# Designing a minibinder for a Veillonella DUF4367 protein

This site on a DUF4367 domain-containing protein from Veillonella poses a problem of mixed chemistry. Its loops are crowded with acidic side chains, which are costly to strip of water, yet it also includes an arginine, aromatic rings and nonpolar strand residues.

Target sequence: MDIIRVELEEKYIADAEPREECIAFSVYIKSGDFSGRGTFVYTVNEFRELISQLKLIYITLDGEVRIAYDDSDDYVHIICNSYGHIKVEAQLGGSWRDNWVKLLLNTDQTVLNDVIQQCNSILKK

Starting 67-residue binder: VSREDFSPFTLENYIRAKLALRDAERAGAPPAEVRALFRIKSDHDLALRRQPGALDIDYAKRQVRAR

The predicted pose of the binder on its target:
């Protein structure tokens, strides 16, 4: 059973000038017997832009979006292909750490809608 | 752990923060300490991203792996 789950870890004001509100969130992906979790930190404005990009892919059945965080080199790359299928490629856990994983998941718009709803919920919290 | 121990926002202090986080995780440190170190690391990333040429993620990864 394949899963993508986006969860709020923390909202905080960064201690670097200019002091911006940040959202720390995790992405959990399970593909068969393999799973991973990566943590990402976006400013609120970056997070709103992510939601907009996801919605555009959902509406058009075309395009791609990359959730990425330079600090960890983790990514979640969501690609809508020429037949409207969703491919998700991910690196989770941070390759600078002891344990991390690369995952591939082939899925559909149902999972993409779930991701959008989870991100909307995080923004409202 | 004190933010003062990792000041100012430099590439070396960013690397030190990543190492401290790794070491705390390996040691099973209390969640509050791990969260504090994660915040310190993340603040360095944000600060260095705002300074042209200051952040070198590949170099930082190599240093953490080497140390």
């Amino acid at each position: 059973m394949d899963i993508i789950r986006v969860e709020l870890e923390e909202k905080y004001i960064a201690d670097a000038e200019p002091r911006e509100e940040c959202i720390a969130f995790s992405v959990y992906i399970k593909s068969g017997d393999f799973s991973g979790r990566g943590t990402f930190v976006y400013t609120v404005n970056e997070f709103r832009e992510l939601i907009s990009q996801l919605k555009l892919i959902y509406i058009t059945l075309d395009g791609e979006v990359r959730i990425a965080y330079d600090d960890s080199d983790d990514y979640v790359h969501i690609i809508c292909n020429s037949y409207g299928h969703i491919k998700v490629e991910a690196q989770l856990g941070g390759s600078w750490r002891d344990n991390w994983v690369k995952l591939l998941l082939n899925t559909d718009q149902t999972v993409l809608n779930d991701v959008i709803q989870q991100c909307n919920s995080i923004l409202k919290k | 752990v004190s933010r003062e121990d990792f000041s100012p926002f430099t590439l070396e202090n960013y690397i030190r923060a990543k190492l401290a986080l790794r070491d705390a995780e390996r040691a099973g440190a209390p969640p509050a300490e791990v969260r504090a170190l994660f915040r310190i690391k993340s603040d360095h990333d944000l600060a260095l991203r705002r300074q042209p040429g200051a952040l070198d993620i590949d170099y930082a990864k190599r240093q953490v792996r080497a140390r």

All structures and binding outcomes here are computational estimates, and none has been measured. Substitutions are always in the binder, and each variant is built on and compared with the best design so far.

## 1. K61R

If the K61R variant were made, would it be expected to lose grip on the target?

Prediction: No, its grip stays about the same, so K61 remains. In helix 3, arginine gives up lysine's salt bridge to target D73 and contact with target W96, but hydrogen-bonds to target S95, perhaps an even trade.

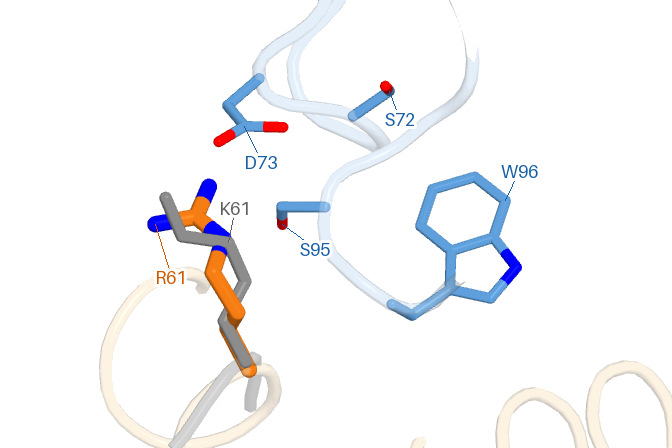
K61R, with the old side chain gray, the new one orange, and target S72, D73, S95 and W96 blue. Only one of the repeated predictions is pictured each time, with dashes for its possible hydrogen bonds; the text counts only contacts that most of the models share.

## 2. A47T

Which direction does the predicted affinity move with A47T?

Prediction: It stays roughly put, and A47 remains. This helix 2 alanine only grazes target A16. Threonine hydrogen-bonds to the backbone of target E17, but losses elsewhere at target A14 and A16 may offset that.

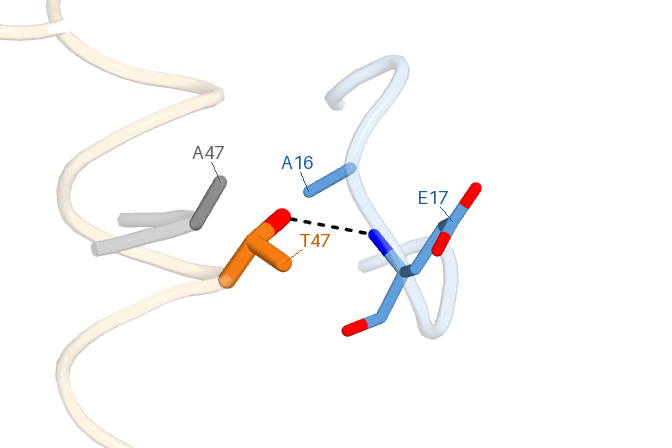
A47T beside target A16 and E17.

## 3. R39P+D43E

Will R39P+D43E let the modelled binder engage the target more strongly?

Prediction: No, far less strongly. In helix 2, R39 pairs with target E10 and rests on target Y12, while D43 lies against target A14 and D15. The variant cannot be placed reliably, so its contacts are unknown. Proline may disrupt the helix, but neither substitution is tested alone.

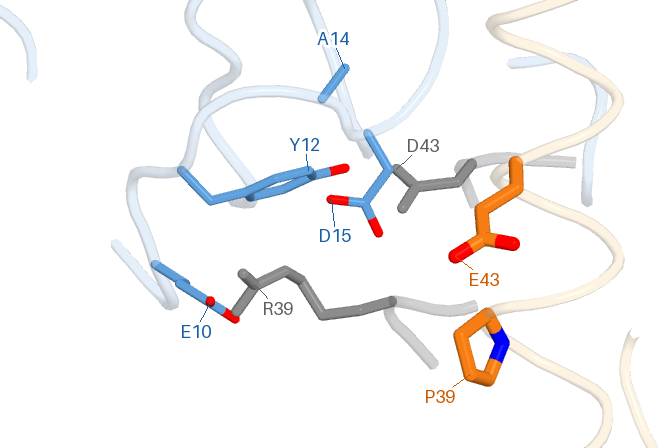
R39P+D43E with target E10, Y12, A14 and D15.

## 4. K18Y

Would the K18Y variant be expected to lose grip?

Prediction: No, its grip would tighten, and K18Y is carried forward. This helix 1 position loses its salt bridge to target D71 but keeps the hydrogen bond to that residue's backbone. The ring settles against target S95 and W96, and binder F38 also reaches that tryptophan, suggesting that the added packing outweighs the lost charge.

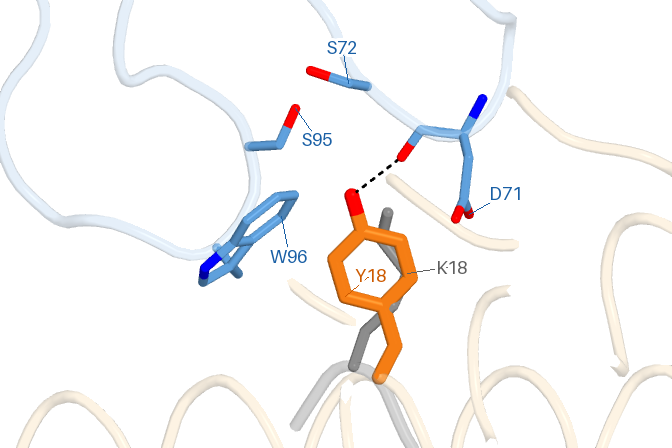
K18Y among target D71, S95 and W96.

## 5. K61M

Which way does the computed affinity move with K61M?

Prediction: Sharply downward. Lysine forms a salt bridge with target D73 and hydrogen-bonds to the backbone of target D70 and S72. Methionine makes no lasting contact, probably because it offers this acidic loop neither charge nor a hydrogen-bond donor.

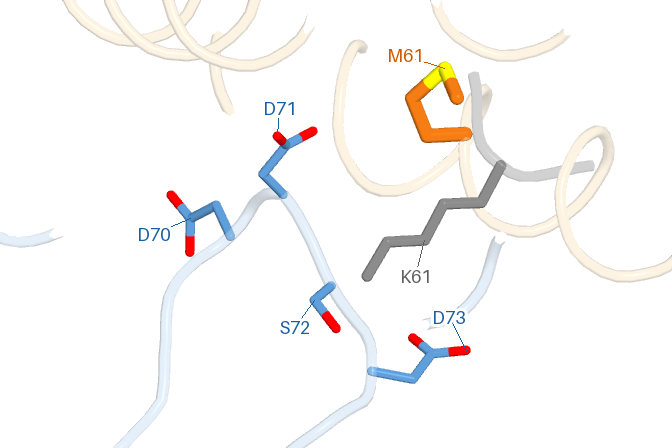
K61M beside target D70, S72 and D73.

## 6. E25Q+L46R

Is E25Q+L46R predicted to make the binder engage more strongly?

Prediction: No, less strongly. In helix 1, glutamine loses E25's salt bridge to target R97. In helix 2, both leucine and arginine merely brush the target near its E20. The lost charge pair is a plausible cause, though the two effects cannot be separated.

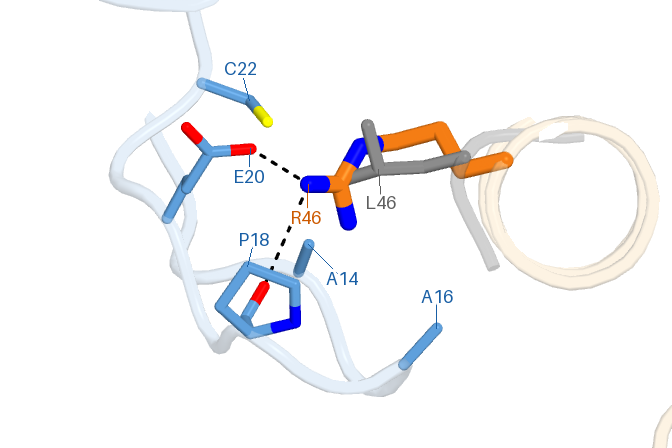
L46R near target A14, E20 and C22.

## 7. F38S

If the F38S variant were made, would its modelled grip loosen?

Prediction: Yes, greatly. From helix 2, F38 covers target T39, V41 and W96, whereas serine makes only glancing contacts. Binder L21 also loses target W96. A small polar side chain probably leaves this largely nonpolar patch unfilled.

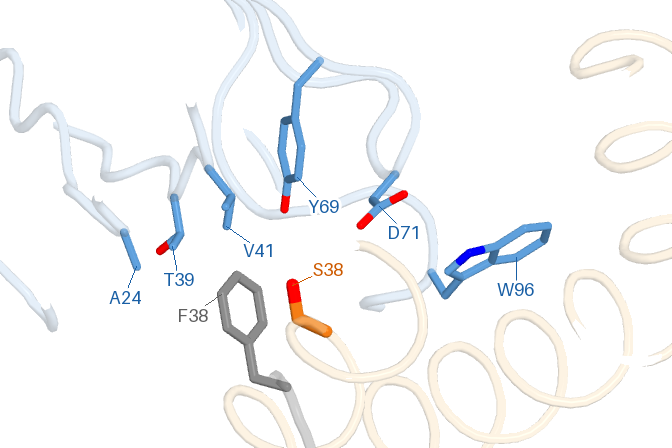
F38S with target T39, V41, Y69 and W96.

## 8. K61R

With Y18 in place, where does K61R move the predicted affinity?

Prediction: Essentially nowhere, so K61 stays. Arginine preserves the salt bridge to target D73 and the backbone hydrogen bond to target D70, so the two positive side chains appear to do similar work.

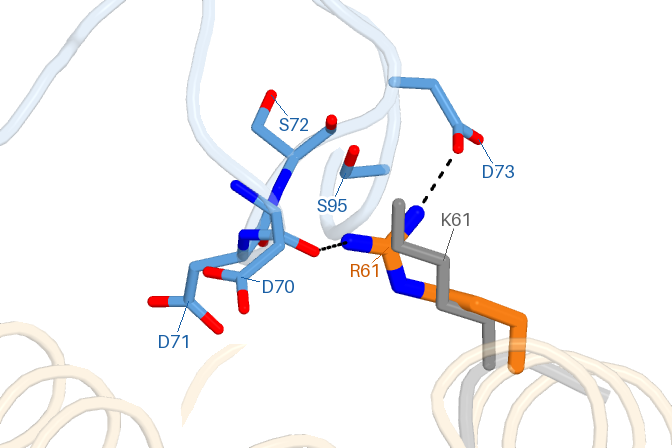
K61R alongside target D70, S72 and D73.

## 9. E25R+V34I

Will E25R+V34I let the modelled binder engage more strongly?

Prediction: No, much less strongly. R25 loses glutamate's salt bridge to target R97, and binder L21, R22 and F38 lose target W96. Position 34, in helix 2, holds no steady contact before or after. Repulsion from target R97 is the likelier cause, although this pair cannot establish it.

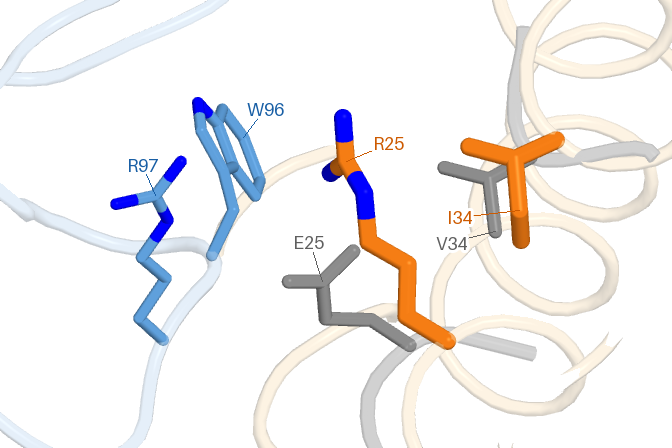
E25R+V34I with target W96 and R97.

## 10. A47T+K61R

Would the A47T+K61R variant be expected to lose grip?

Prediction: No, its grip would tighten, and both substitutions are carried forward. Where alanine only skims target A16, T47 lies against target E17 and hydrogen-bonds to its backbone. R61 retains lysine's contacts and also touches target S95. Each was about neutral alone (A47T on the starting design), so neither earns sole credit.

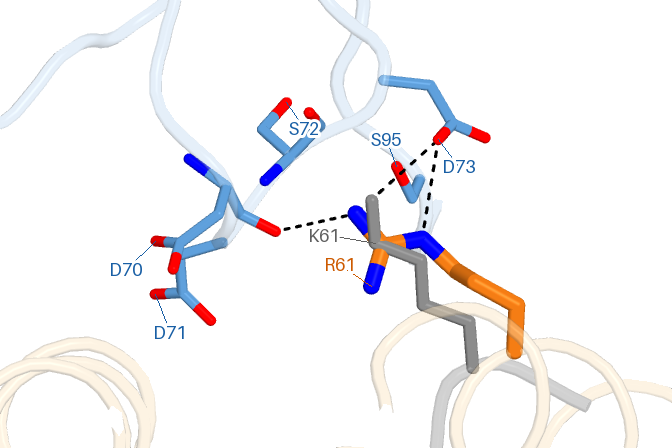
K61R among target D70, S72, D73 and S95.

## 11. R26E

Which direction does the computed affinity take with R26E?

Prediction: Steeply downward. In helix 1, R26 forms a salt bridge with target D98. Glutamate loses it and scarcely reaches target W96. Reversing the charge probably turns attraction into repulsion.

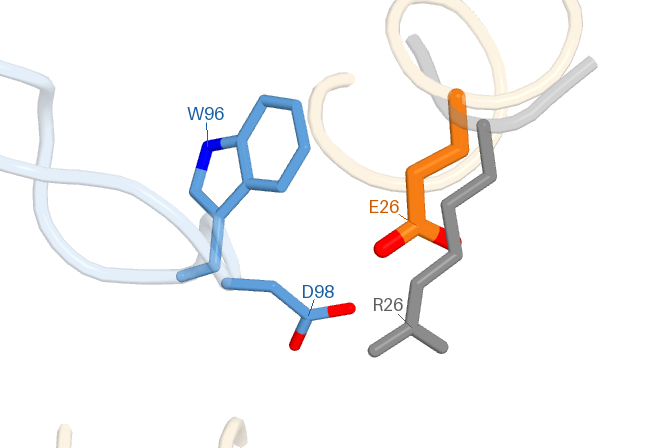
R26E near target W96 and D98.

## 12. E25R

Is E25R alone expected to let the binder engage more strongly?

Prediction: No, far less strongly. E25 rests on target W96 and pairs with target R97. The variant yields no trustworthy bound structure, but the predicted loss does not require V34I. All the variants at position 25 fit a preference for negative charge opposite target R97.

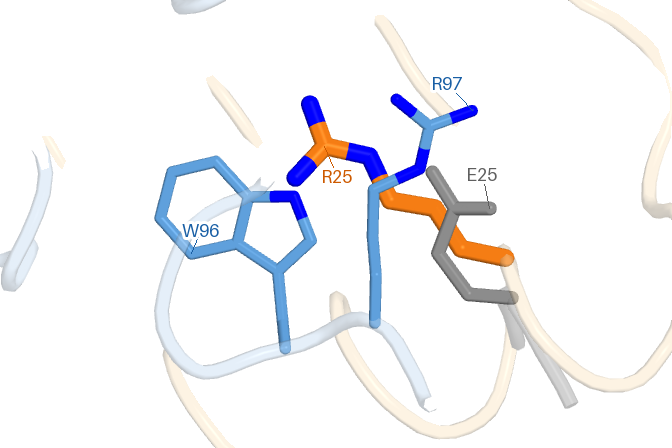
E25R beside target W96 and R97.

## 13. D45Y

If the D45Y variant were made, would its modelled grip loosen?

Prediction: No, it would tighten, and D45Y is carried forward. In helix 2, D45 holds a negative charge close to target D70 and D71. Tyrosine lies against both and target Y69, and hydrogen-bonds to the backbone of target D70. It probably relieves repulsion while adding contact surface.

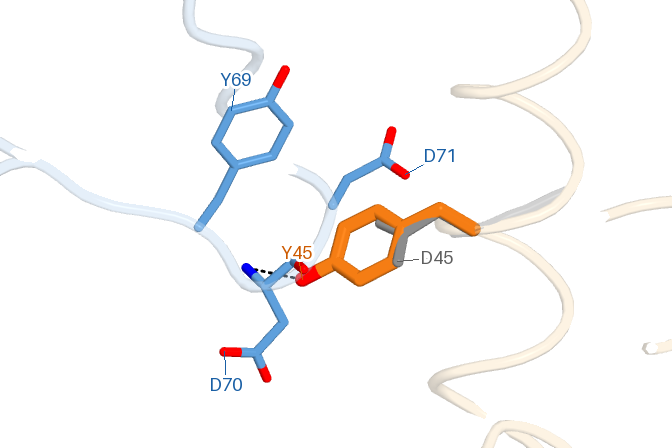
D45Y with target Y69, D70 and D71.

## 14. Y18L

Which way does the predicted affinity move with Y18L?

Prediction: Far downward. Leucine still touches target W96 but loses tyrosine's packing and hydrogen bond with target S95. Binder K41 also loses its backbone hydrogen bond to target D71. Nonpolar bulk alone seems insufficient here.

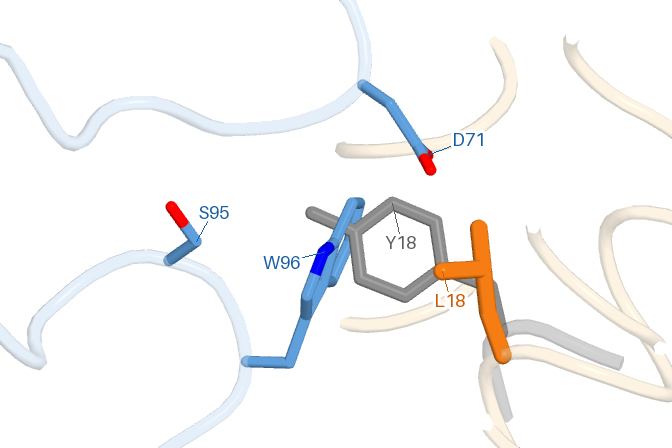
Y18L among target D71, S95 and W96.

## 15. K41V

Will K41V let the modelled binder engage more strongly?

Prediction: No, less strongly. From helix 2, K41 holds target D71 through packing, a salt bridge and a backbone hydrogen bond. Short, uncharged valine hardly reaches it, which probably explains the loss.

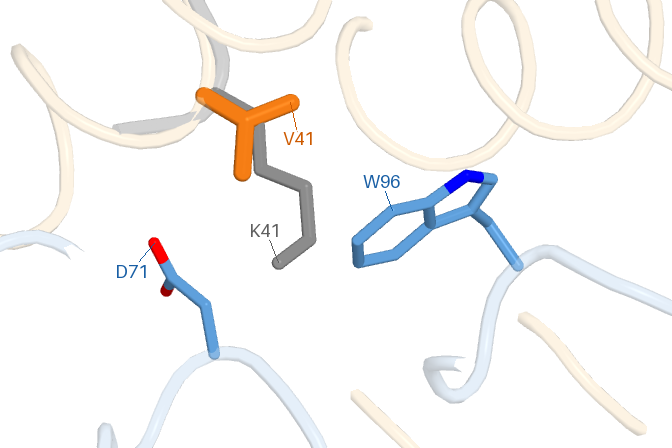
K41V near target D71 and W96.

## 16. K41L

Would the K41L variant be expected to lose grip?

Prediction: Yes, its grip would loosen greatly. Leucine sits against target D71 without lysine's polar bonds, suggesting that packing cannot replace them. The contacts do not clearly explain why it fares worse than valine.

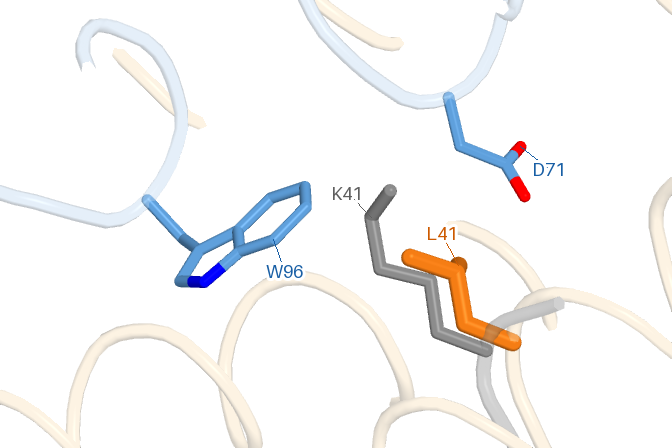
K41L near target D71 and W96.

## 17. R61Y

Where does the computed affinity move with R61Y?

Prediction: Downward. Tyrosine hydrogen-bonds to the backbone of target D70, D71 and S72 but loses arginine's salt bridge to target D73, which binder R65 takes up. Together with K61M, this suggests that hydrogen bonds only partly replace positive charge at position 61.

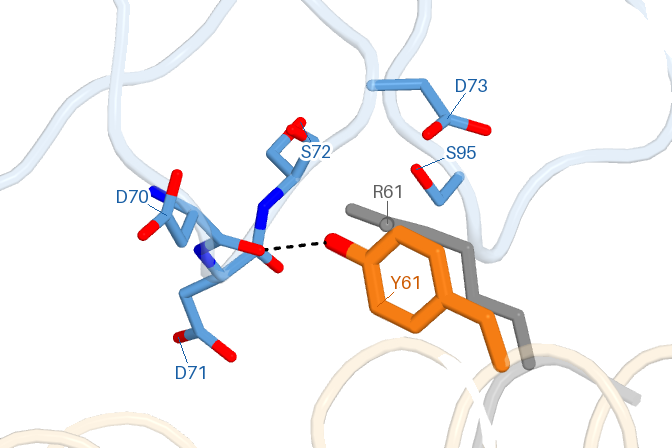
R61Y beside target D70, D71, S72 and D73.

## The best design and what the target wants

The best design overall carries K18Y+D45Y+A47T+K61R and is predicted to bind far better than the starting design.

Final sequence: VSREDFSPFTLENYIRAYLALRDAERAGAPPAEVRALFRIKSDHYLTLRRQPGALDIDYARRQVRAR

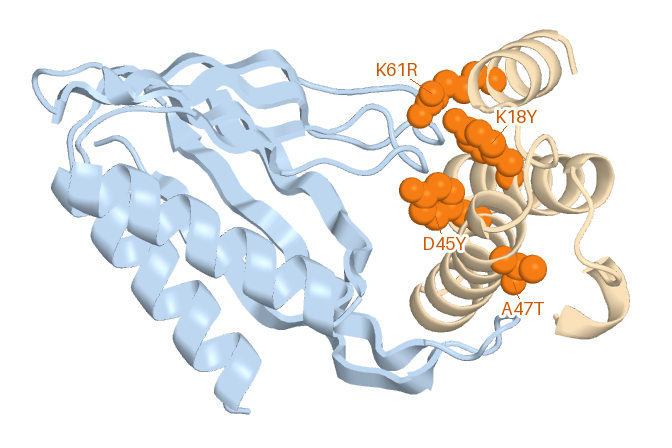
The final complex, with the target pale blue, the binder pale orange and the side chains of K18Y+D45Y+A47T+K61R as orange spheres.

Along the target's acidic D70–D73 loop, the predictions favor lysine at binder position 41, a positive side chain at 61, and tyrosine over aspartate at 45. Around target W96 they favor aromatic rings: binder F38, which also covers target T39 and V41, and binder Y18, which also hydrogen-bonds to target S95.

Nearby, they favor complementary charges, with binder E25 facing target R97 and binder R26 facing target D98. Binder T47, against the backbone of target E17, is favored in combination with R61.

The predictions argue against reversing the charge at binder position 25 or 26, removing it at 41 or 61, and replacing the rings at 18 and 38 with leucine and serine, respectively. They also disfavor R39P+D43E and E25Q+L46R, each judged only as a pair.